The target is the biofilm development protein YmgB/AriR from Cyanophyceae. Its site is mostly helical, with adjoining loops, and mixes charged side chains with aromatic and aliphatic ones. The binder is an antibody Fv.

Target sequence: MRTSPNQSNLTISQIVERIVSSGKLARREHLMLTSAILSDDKISEEERYQINRVFDYLQTGRLKFVD

Starting Fv: VH: EVQLVESGGGLVQPGGSLRLSCAASGFTFSNYAMNWVRQAPGKGLEWVGQIGNKDFGYTTHYAESVKGRFTISRDDSKNSLYLQMNSLKTEDTAVYYCARDYGLGGGLLYWGQGTTVTVSS VL: DIVMTQTPLSLSVTPGQPASISCKSSQSLESSYGISYLNWVLQKPGQSPQRLIYEASRRDSGVPDRFSGSGSGTDFTLKISRVEAEDVGVYYCMQDLDGITFGQGTKLEIK

This is the structural model for those sequences.
Amino acid sequence: MRTSPNQSNLTISQIVERIVSSGKLARREHLMLTSAILSDDKISEEERYQINRVFDYLQTGRLKFVD
Amino acid sequence: EVQLVESGGGLVQPGGSLRLSCAASGFTFSNYAMNWVRQAPGKGLEWVGQIGNKDFGYTTHYAESVKGRFTISRDDSKNSLYLQMNSLKTEDTAVYYCARDYGLGGGLLYWGQGTTVTVSS
Amino acid sequence: DIVMTQTPLSLSVTPGQPASISCKSSQSLESSYGISYLNWVLQKPGQSPQRLIYEASRRDSGVPDRFSGSGSGTDFTLKISRVEAEDVGVYYCMQDLDGITFGQGTKLEIK
């Protein structure tokens, strides 16, 4: 699924906030965050923290995949 | 606005039973694990137990002090959380709060106003 | 169970002065991804508890920046840079890494 213009403008922090607030993670979002963390030198420390929060919440059952 | 409203507290004799309710509004209740926390008069906060959401099989966990006597349940169609308390003891006397788990940061961001249970002869 | 120990259990502070509360856990509260599952909760007189800090150092919306949390592993601190009258109440640290447990509480009073 391609993001809308509004979604394509979202920062990592905004995407993570939406995911955490809803408790729901799309597999497309997981792939995007995984790709971002693998490009480690292109993200800030805060962005790395936010991505790690999503992975940790998924691992500990605080988030679920929805698709 | 997120709201949690507890009800069902009252006076009960030792050995008796009581059922507490918590009505939720302002959020998608079925997405969240829910907790009961209590506070005895003049004392600190004590976690009572938790019930997971549907995706985690509604799994329950309890503090050792209430295990076997208290049962947590929920009805997602009614946005309601319940605490069935059996074999009540005087040390169960407390204000009982429901609190939402999960969300940003997890950990009990939203709390109800509490309902008072008094266990006395 | 993870045991949470707070010190001090009581504080009397002149308005405008700082306050500091320590919380120690019996086990590390840091997850494998580096998230500290330590929260600070305030209960003002006659009110329900309200969360102030999550993940050790992150303030909830609407919490004044005079409140700051720090620490990692097993040692955590809540600081209030300048105590105001509205800050009175009982402060609890709370872990939510494995189940939920609270510290004993720290009563903050104004001198």
């Amino acid at each position: 699924m391609r993001t809308s213009p509004n979604q394509s403008n979202l920062t990592i922090s905004q995407i993570v906030e939406r995911i955490v607030s809803s408790g729901k993670l799309a597999r497309r979002e997981h792939l995007m965050l995984t790709s971002a963390i693998l490009s480690d030198d292109k993200i800030s420390e805060e962005e790395r923290y936010q991505i790690n929060r999503v992975f940790d919440y998924l691992q500990t059952g605080r988030l679920k995949f929805v698709d | 606005e997120v709201q949690l409203v507890e009800s069902g507290g009252g006076l009960v004799q030792p050995g008796g039973s009581l059922r507490l309710s918590c009505a939720a509004s302002g959020f998608t209740f079925s997405n969240y694990a829910m907790n009961w926390v209590r506070q005895a008069p003049g004392k600190g906060l004590e976690w009572v137990g938790q019930i997971g959401n549907k995706d985690f099989g509604y799994t329950t966990h309890y503090a050792e002090s209430v295990k076997g006597r208290f049962t947590i349940s929920r009805d997602d169609s009614k946005n309601s959380l319940y605490l069935q308390m059996n074999s009540l003891k005087t040390e169960d006397t407390a204000v009982y709060y429901c609190a939402r788990d999960y969300g940003l940061g997890g950990g009990l961001l939203y709390w109800g106003q509490g309902t008072t249970v008094t266990v006395s002869s | 169970d993870i045991v949470m120990t707070q010190t001090p259990l009581s504080l009397s502070v002149t308005p405008g002065q700082p306050a500091s509360i320590s919380c120690k856990s019996s086990q590390s509260l840091e997850s494998s991804y580096g998230i500290s599952y330590l929260n600070w909760v305030l209960q003002k007189p006659g009110q329900s508890p309200q969360r102030l800090i999550y993940e050790a150092s992150r303030r909830d919306s609407g919490v004044p920046d005079r409140f700051s949390g720090s620490g990692s592993g097993t040692d955590f601190t809540l600081k209030i840079s300048r105590v105001e009258a509205e800050d009175v109440g009982v402060y609890y640290c709370m872990q939510d890494l494995d189940g939920i447990t609270f510290g004993q509480g720290t009563k903050l009073e104004i001198k």

Residues are numbered sequentially along each chain, not by an antibody scheme. Each design is built on the best one so far, the incumbent, and compared with it. All structures and binding effects here come from computation, not measurement.

The first design is heavy-chain N31W+G103A. Asn31 in CDR-H1 grazes target Ser22 and Lys24, and Gly103 in CDR-H3 grazes target Val20 and Tyr57. Following these swaps, predicted binding is essentially unaltered, and the incumbent stays. Trp31 rests against target Ser22, while Ala103 has no steady partner. Both positions may be peripheral, or a small gain may offset a small loss.

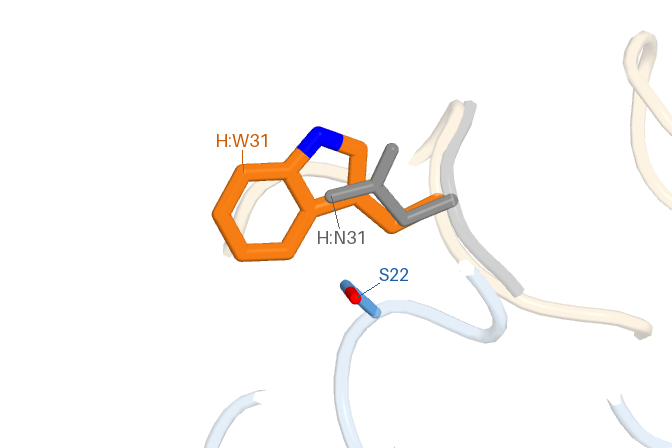
Heavy-chain N31W beside target Ser22, with the old binder laid onto the new pose, the old side chain gray, the new one orange and the target blue. Dashes in these pictures mark polar contacts in a single prediction; a bond that most other predictions lack is treated as absent in the text.

In heavy-chain G57D+G106A, Gly57 in CDR-H2 starts with no lasting target contact, and Gly106 in CDR-H3 just reaches target Tyr57. When the pair is applied, binding should strengthen, and this design becomes the incumbent. Asp57 stays off the target and Ala106 still only brushes Tyr57, but light-chain Tyr33 gains a backbone hydrogen bond to target Asp56. Local contacts do not explain the gain; replacing flexible glycines may steady the loops.

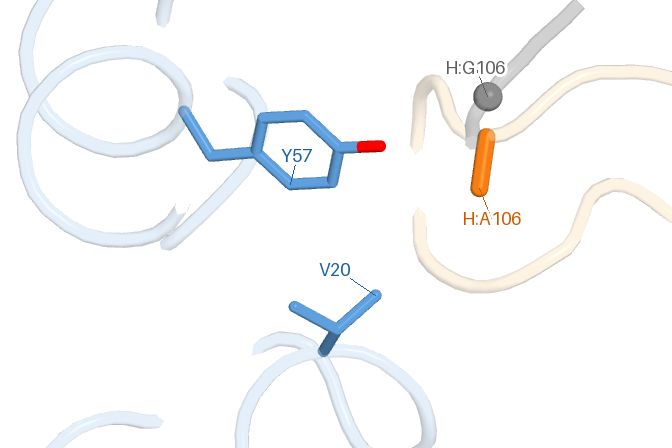
Heavy-chain G106A near target Val20 and Tyr57.

Heavy-chain N31E + light-chain L97W replaces Asn31, at the edge of target Ser22 and Lys24, and CDR-L3 Leu97, which skims target Arg62. In this variant, predicted recognition is far poorer. Glu31 makes only glancing contacts. Trp97 lies against target Thr60 and forms a backbone hydrogen bond with Arg62, but light-chain Tyr33 loses its bond to target Asp56. Fitting in the bulky indole may disturb the neighbouring CDR-L1, though the new charge could also contribute.

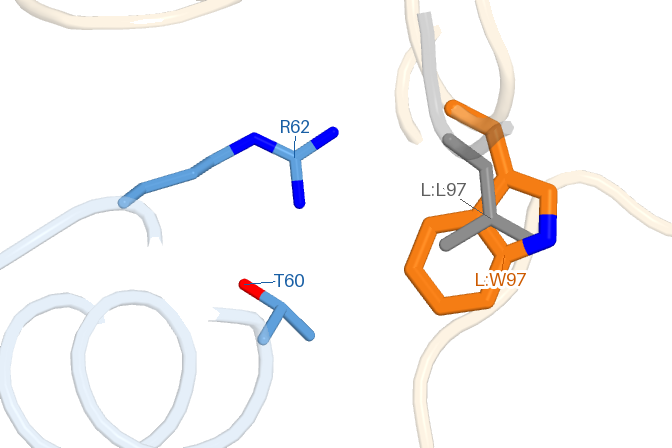
Light-chain L97W with target Thr60 and Arg62.

Heavy-chain L104A + light-chain Y54F trims CDR-H3 Leu104, which leans on target Arg62, and framework Tyr54, which grazes target Arg53. With both installed, the Fv is predicted to be a superior binder, and it becomes the incumbent. Ala104 and Phe54 keep the same partners, while heavy-chain Asp55 loses a backbone hydrogen bond to target Lys64. These contacts leave the gain unexplained, though smaller side chains might let the surfaces settle together more easily.

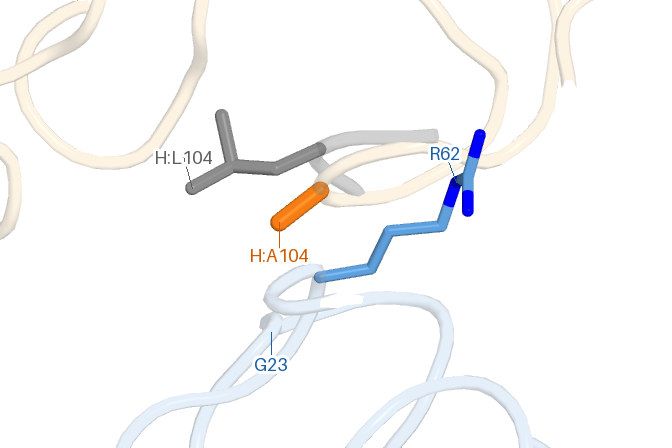
Heavy-chain L104A near target Gly23 and Arg62.

Light-chain I35F+F54Y restores the tyrosine near target Arg53 and enlarges CDR-L1 Ile35, which nestles among target Tyr49, Asn52, Arg53 and Asp56. Against the incumbent, predicted binding gives a large advantage to the incumbent. Phe35 meets the same residues, but the backbone bonds from light-chain positions 33 and 35 to Asp56 disappear, as does the bond from light-chain Tyr37 to target Thr60. The ring may wedge the loop off the helix, although the reversal at position 54 could share the cost.

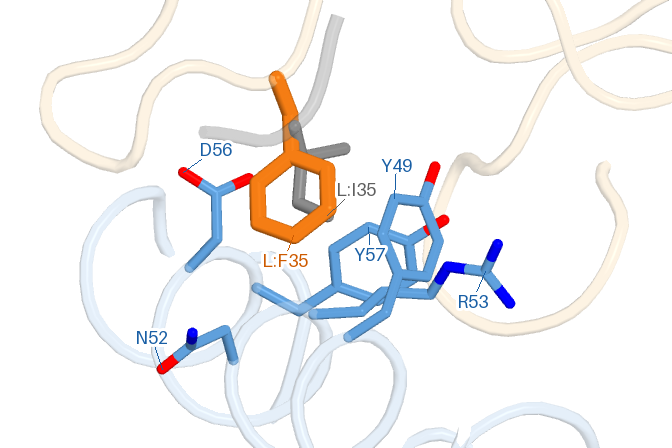
Light-chain I35F among target Tyr49, Asn52, Arg53, Asp56 and Tyr57.

Heavy-chain A106P + light-chain I35V shortens that same isoleucine and replaces Ala106, which now sits against target Tyr57. Following these swaps, predicted binding is reduced. Pro106 keeps its partner, but Val35 no longer reaches target Tyr49 or Asn52. Heavy-chain Tyr102 lets go of target Glu17's hydrogen bond and of Val20, and heavy-chain Tyr32 loses its bond to the target Ser21 backbone. Thinner packing and a proline-constrained CDR-H3 are both plausible causes.

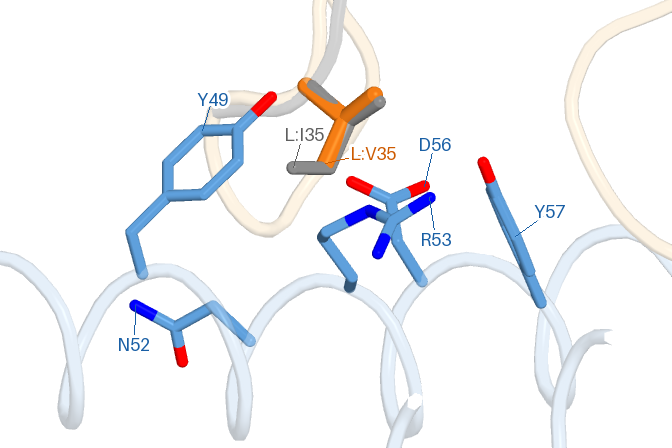
Light-chain I35V among target Tyr49, Asn52, Arg53, Asp56 and Tyr57.

Light-chain Y33S+Y37M replaces the CDR-L1 tyrosines. Tyr33 covers target Asn52, Phe55 and Asp56, while Tyr37 hydrogen-bonds to target Asp56 and Thr60 and lies against Tyr57 and Arg62. When these swaps are applied, binding should weaken sharply. The Fv cannot be placed reliably, so its new contacts are unknown. Serine and methionine probably cannot supply the broad ring surfaces and far-reaching hydroxyl that fit this helix.

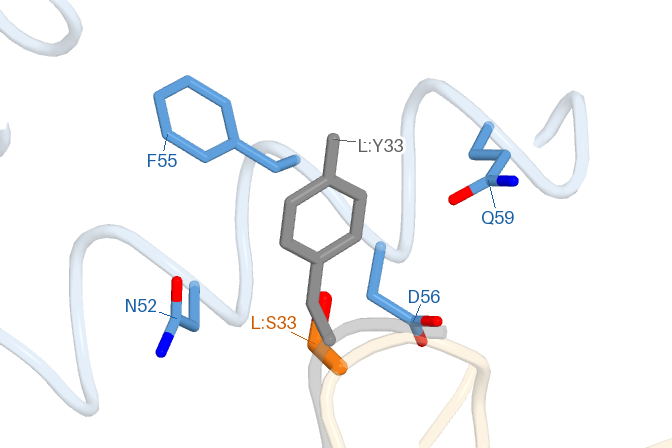
Light-chain Y33S with target Asn52, Phe55, Asp56 and Gln59.

Heavy-chain G103A + light-chain Y33R changes Gly103, now skimming target Val20 and Ser21, and the tyrosine over target Asn52, Phe55 and Asp56. In this variant, modelled recognition is poorer. Ala103 finds no steady partner. Arg33 covers the old patch, adding a salt bridge to Asp56 and a hydrogen bond to target Gln59, yet light-chain Ser32 loses its own bond to Gln59 and heavy-chain Tyr102 its bond to target Glu17. The new charge pair apparently does not repay the losses elsewhere.

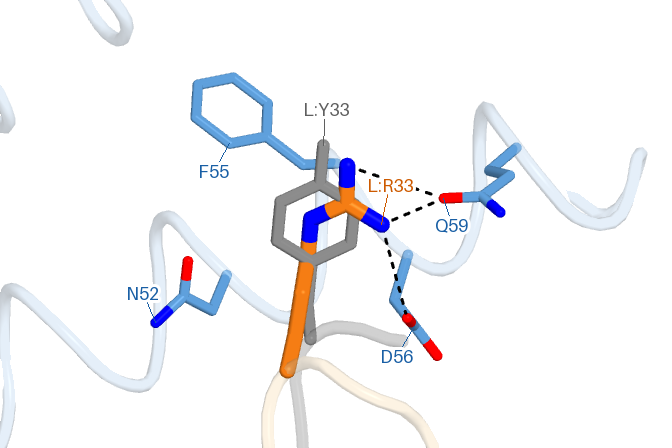
Light-chain Y33R with target Asn52, Phe55, Asp56 and Gln59.

Heavy-chain F56Q + light-chain R58M involves both second CDRs. Phe56 rests on target Gly61 and Lys64, and Arg58 forms a salt bridge with target Glu46 while lying along Tyr49. With these installed, the Fv is expected to be a far inferior binder. Gln56 trades packing for a hydrogen bond to the Gly61 backbone, Met58 has no lasting contact, and light-chain Tyr33 and Ile35 lose their backbone bonds to target Asp56. Releasing the edges of the site may loosen its centre.

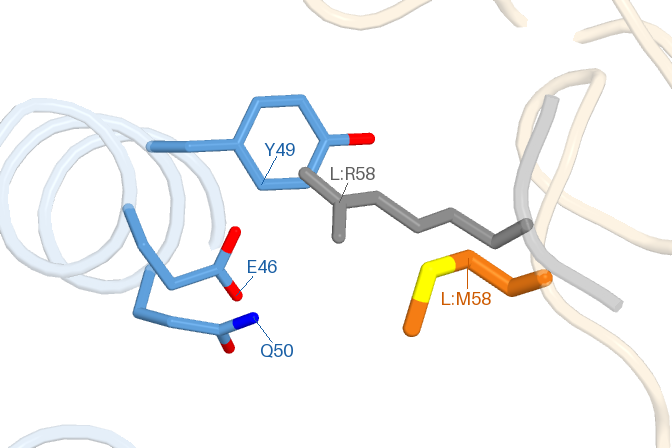
Light-chain R58M near target Glu46, Tyr49 and Gln50.

Heavy-chain A104E + light-chain R58V alters the alanine against target Arg62 and the arginine paired with target Glu46. Set against the incumbent, this design is at a disadvantage in predicted binding. Glu104 touches Arg62 without forming a salt bridge, and Val58 only brushes target Tyr49 and Arg53. A likely reading is that an existing charge pair is given up and none is gained: opposite charges also need suitable geometry.

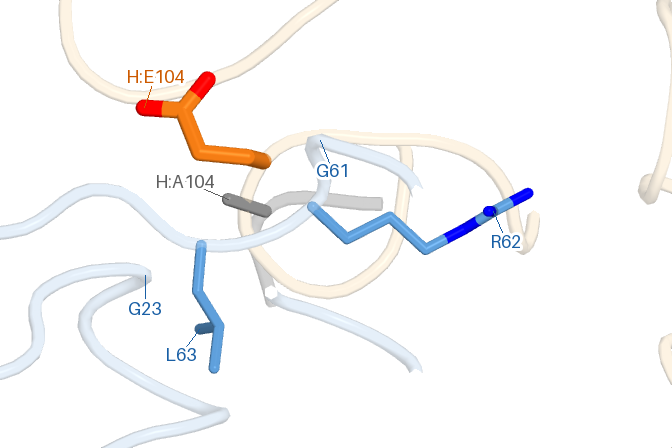
Heavy-chain A104E near target Gly23, Gly61, Arg62 and Leu63.

Light-chain S32T+G34S changes Ser32, hydrogen-bonded to target Gln59, and Gly34, which has a backbone bond to target Asp56. Following these swaps, computed binding is about the same, and the incumbent stays. Thr32 keeps the hydrogen bond and adds packing against Gln59, while Ser34 only grazes Asp56. Threonine preserves the hydroxyl, and its extra methyl may make up for the lost backbone bond.

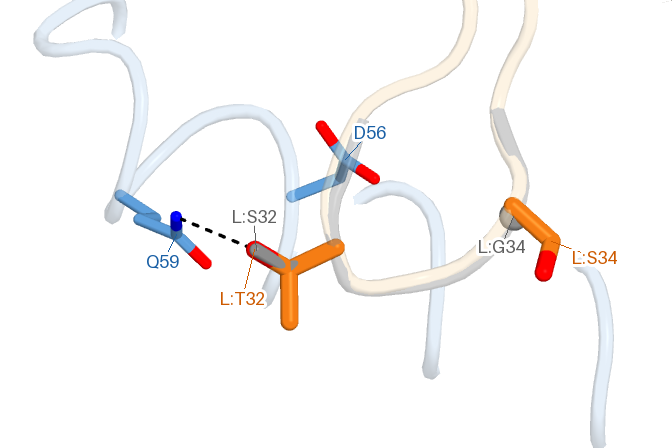
Light-chain S32T+G34S beside target Asp56 and Gln59.

Light-chain S31D+Y37F replaces residues that both hydrogen-bond to target Asp56, with Tyr37 also bonding to target Thr60. When the pair is applied, binding should weaken greatly. No dependable bound arrangement emerges. On chemical grounds, Asp31 would put a negative charge beside Asp56, and Phe37 would keep the ring but lack the hydroxyl donor. Either could be costly.

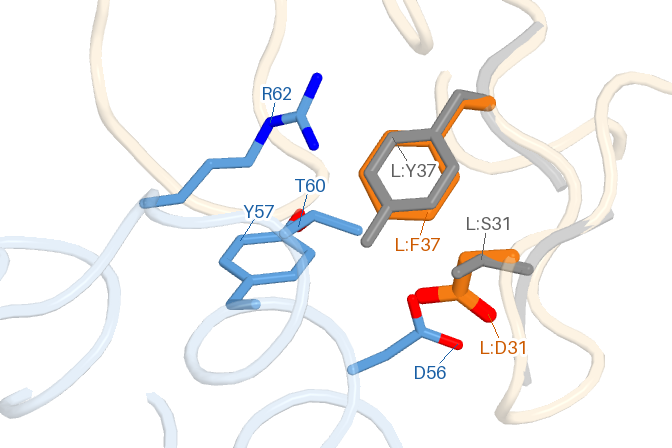
Light-chain S31D+Y37F laid onto the earlier design's pose, with target Asp56, Tyr57, Thr60 and Arg62.

Light-chain Y33R+G34E changes neighbours that each make a backbone bond to target Asp56. In this variant, predicted recognition is poorer. Arg33 again covers the tyrosine's patch and bonds to target Gln59, this time without the salt bridge, and Glu34 has no stable contact. Light-chain positions 33 to 35 all lose their backbone bonds to Asp56. The loop may change shape without its glycine, or the added acid may be repelled; the arginine's share is unresolved.

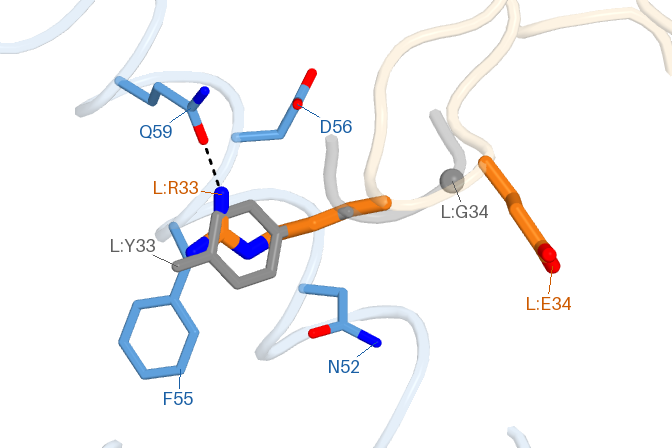
Light-chain Y33R+G34E with target Asn52, Phe55, Asp56 and Gln59.

Heavy-chain G105L + light-chain Y37L replaces CDR-H3 Gly105, backbone-bonded to target Arg62, and the tyrosine spanning target Asp56, Tyr57, Thr60 and Arg62. With both leucines installed, the Fv is predicted to be a much inferior binder. Its placement is too uncertain to read contacts from. Leu37 cannot make the tyrosine's side-chain hydrogen bonds, and Leu105 may crowd the space around Arg62.

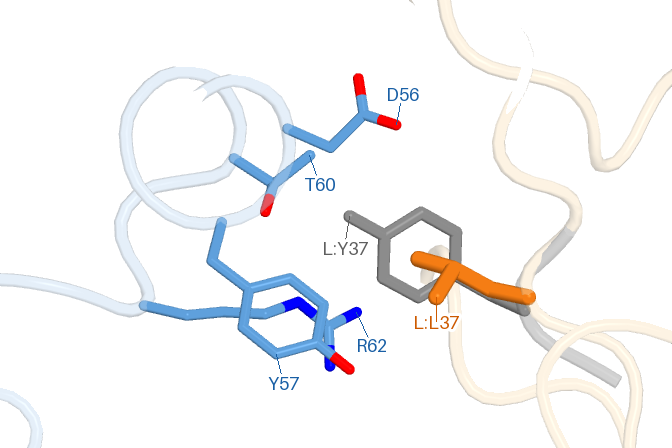
Light-chain Y37L with target Asp56, Tyr57, Thr60 and Arg62.

Heavy-chain A106E + light-chain D96N changes Ala106, against target Tyr57, and CDR-L3 Asp96, backbone-bonded to target Arg62. Versus the incumbent, predicted binding is roughly a tie, so neither swap is kept. Glu106 adds contact with target Val20 and a salt bridge to Arg53, and Asn96 retains the backbone bond. Heavy-chain Tyr32 loses its bond to target Ser21. That loss, or the cost of stripping water from a carboxylate, may cancel the gains.

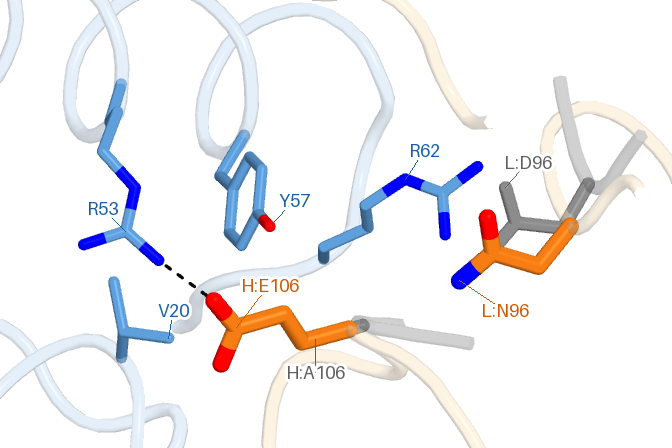
Heavy-chain A106E + light-chain D96N with target Val20, Arg53, Tyr57 and Arg62.

Heavy-chain F56Y+Y102L alters Phe56, on target Gly61 and Lys64, and CDR-H3 Tyr102, which lies against target Glu17 and Val20 and hydrogen-bonds to the former. Following these swaps, predicted binding is greatly reduced. Tyr56 keeps Lys64 but leaves Gly61, and Leu102 scarcely reaches Val20. Heavy-chain Tyr32 also loses its bond to target Ser21. The heavy chain probably loses much of its hold on that helix, though the swaps' effects cannot be separated.

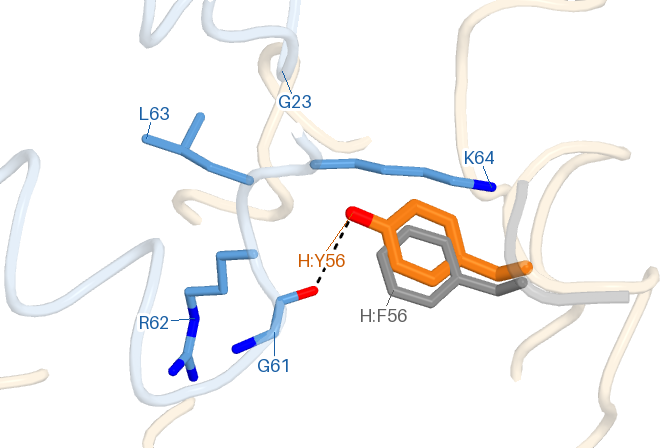
Heavy-chain F56Y near target Gly23, Gly61, Arg62, Leu63 and Lys64.

Heavy-chain Y102E + light-chain S31D replaces the hydroxyl-bearing partners of target Glu17 and Asp56, respectively. When these swaps are applied, binding should weaken severely. Modelling yields no trustworthy pose. Each swap sets a carboxylate opposite a target carboxylate, so repulsion at either spot is a reasonable inference.

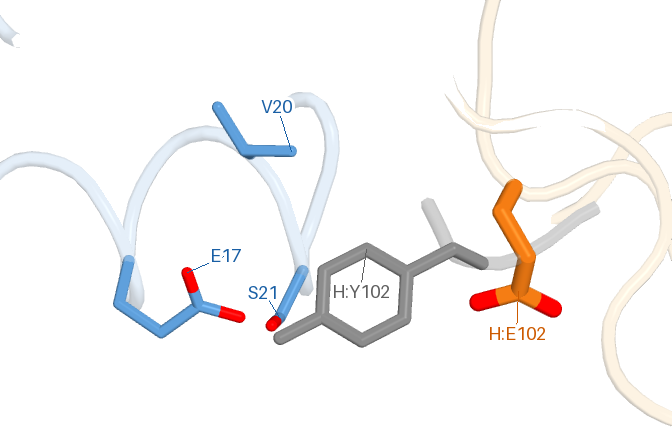
Heavy-chain Y102E laid onto the earlier design's pose, with target Glu17, Val20 and Ser21.

The best design overall carries heavy-chain G57D+L104A+G106A and light-chain Y54F. It is predicted to bind far better than the start, with moderate confidence in the modelled interface.

Final Fv: VH: EVQLVESGGGLVQPGGSLRLSCAASGFTFSNYAMNWVRQAPGKGLEWVGQIGNKDFDYTTHYAESVKGRFTISRDDSKNSLYLQMNSLKTEDTAVYYCARDYGAGAGLLYWGQGTTVTVSS VL: DIVMTQTPLSLSVTPGQPASISCKSSQSLESSYGISYLNWVLQKPGQSPQRLIFEASRRDSGVPDRFSGSGSGTDFTLKISRVEAEDVGVYYCMQDLDGITFGQGTKLEIK

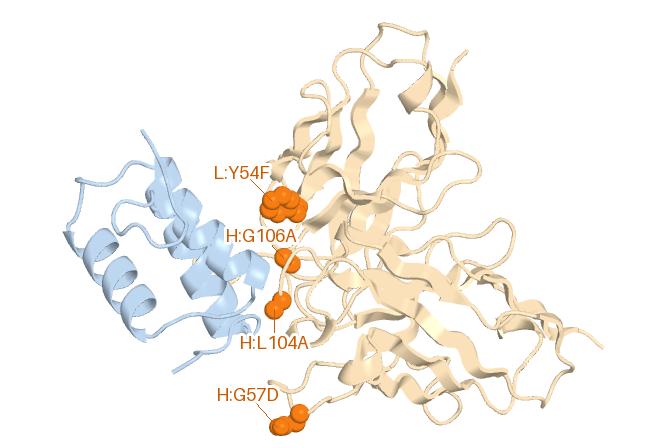
The whole final complex, with the target pale blue, the binder pale orange and side chains that differ from the start as orange spheres.

The predictions favor a binder that surrounds target Asp56 with hydrogen-bond donors from CDR-L1. On the light chain, that means Ser31 and Tyr37, tyrosine at 33 to cover the helix, and isoleucine at 35 in preference to a larger or smaller side chain. Serine or threonine at 32 serves target Gln59. In CDR-L2, light-chain Glu55 and Arg58 supply the opposite charges for target Arg53 and Glu46.

On the heavy chain, they favor Tyr102 against target Glu17 and Val20, Tyr32 at target Ser21, and Phe56 on target Gly61 and Lys64. Small residues at heavy-chain 104 to 106 suit the surface around target Arg62 and Tyr57, although 106 also accommodates glutamate. Heavy-chain Asp57 and light-chain Phe54 accompany the predicted gains without an evident role in contact.

Because the swaps come in pairs, these single-position preferences remain inferences. The predictions argue against acids facing target Glu17 or Asp56, against removing the contacting tyrosines or light-chain Arg58, and against adding bulk or new charge pairs at the expense of the hydrogen bonds around target Asp56.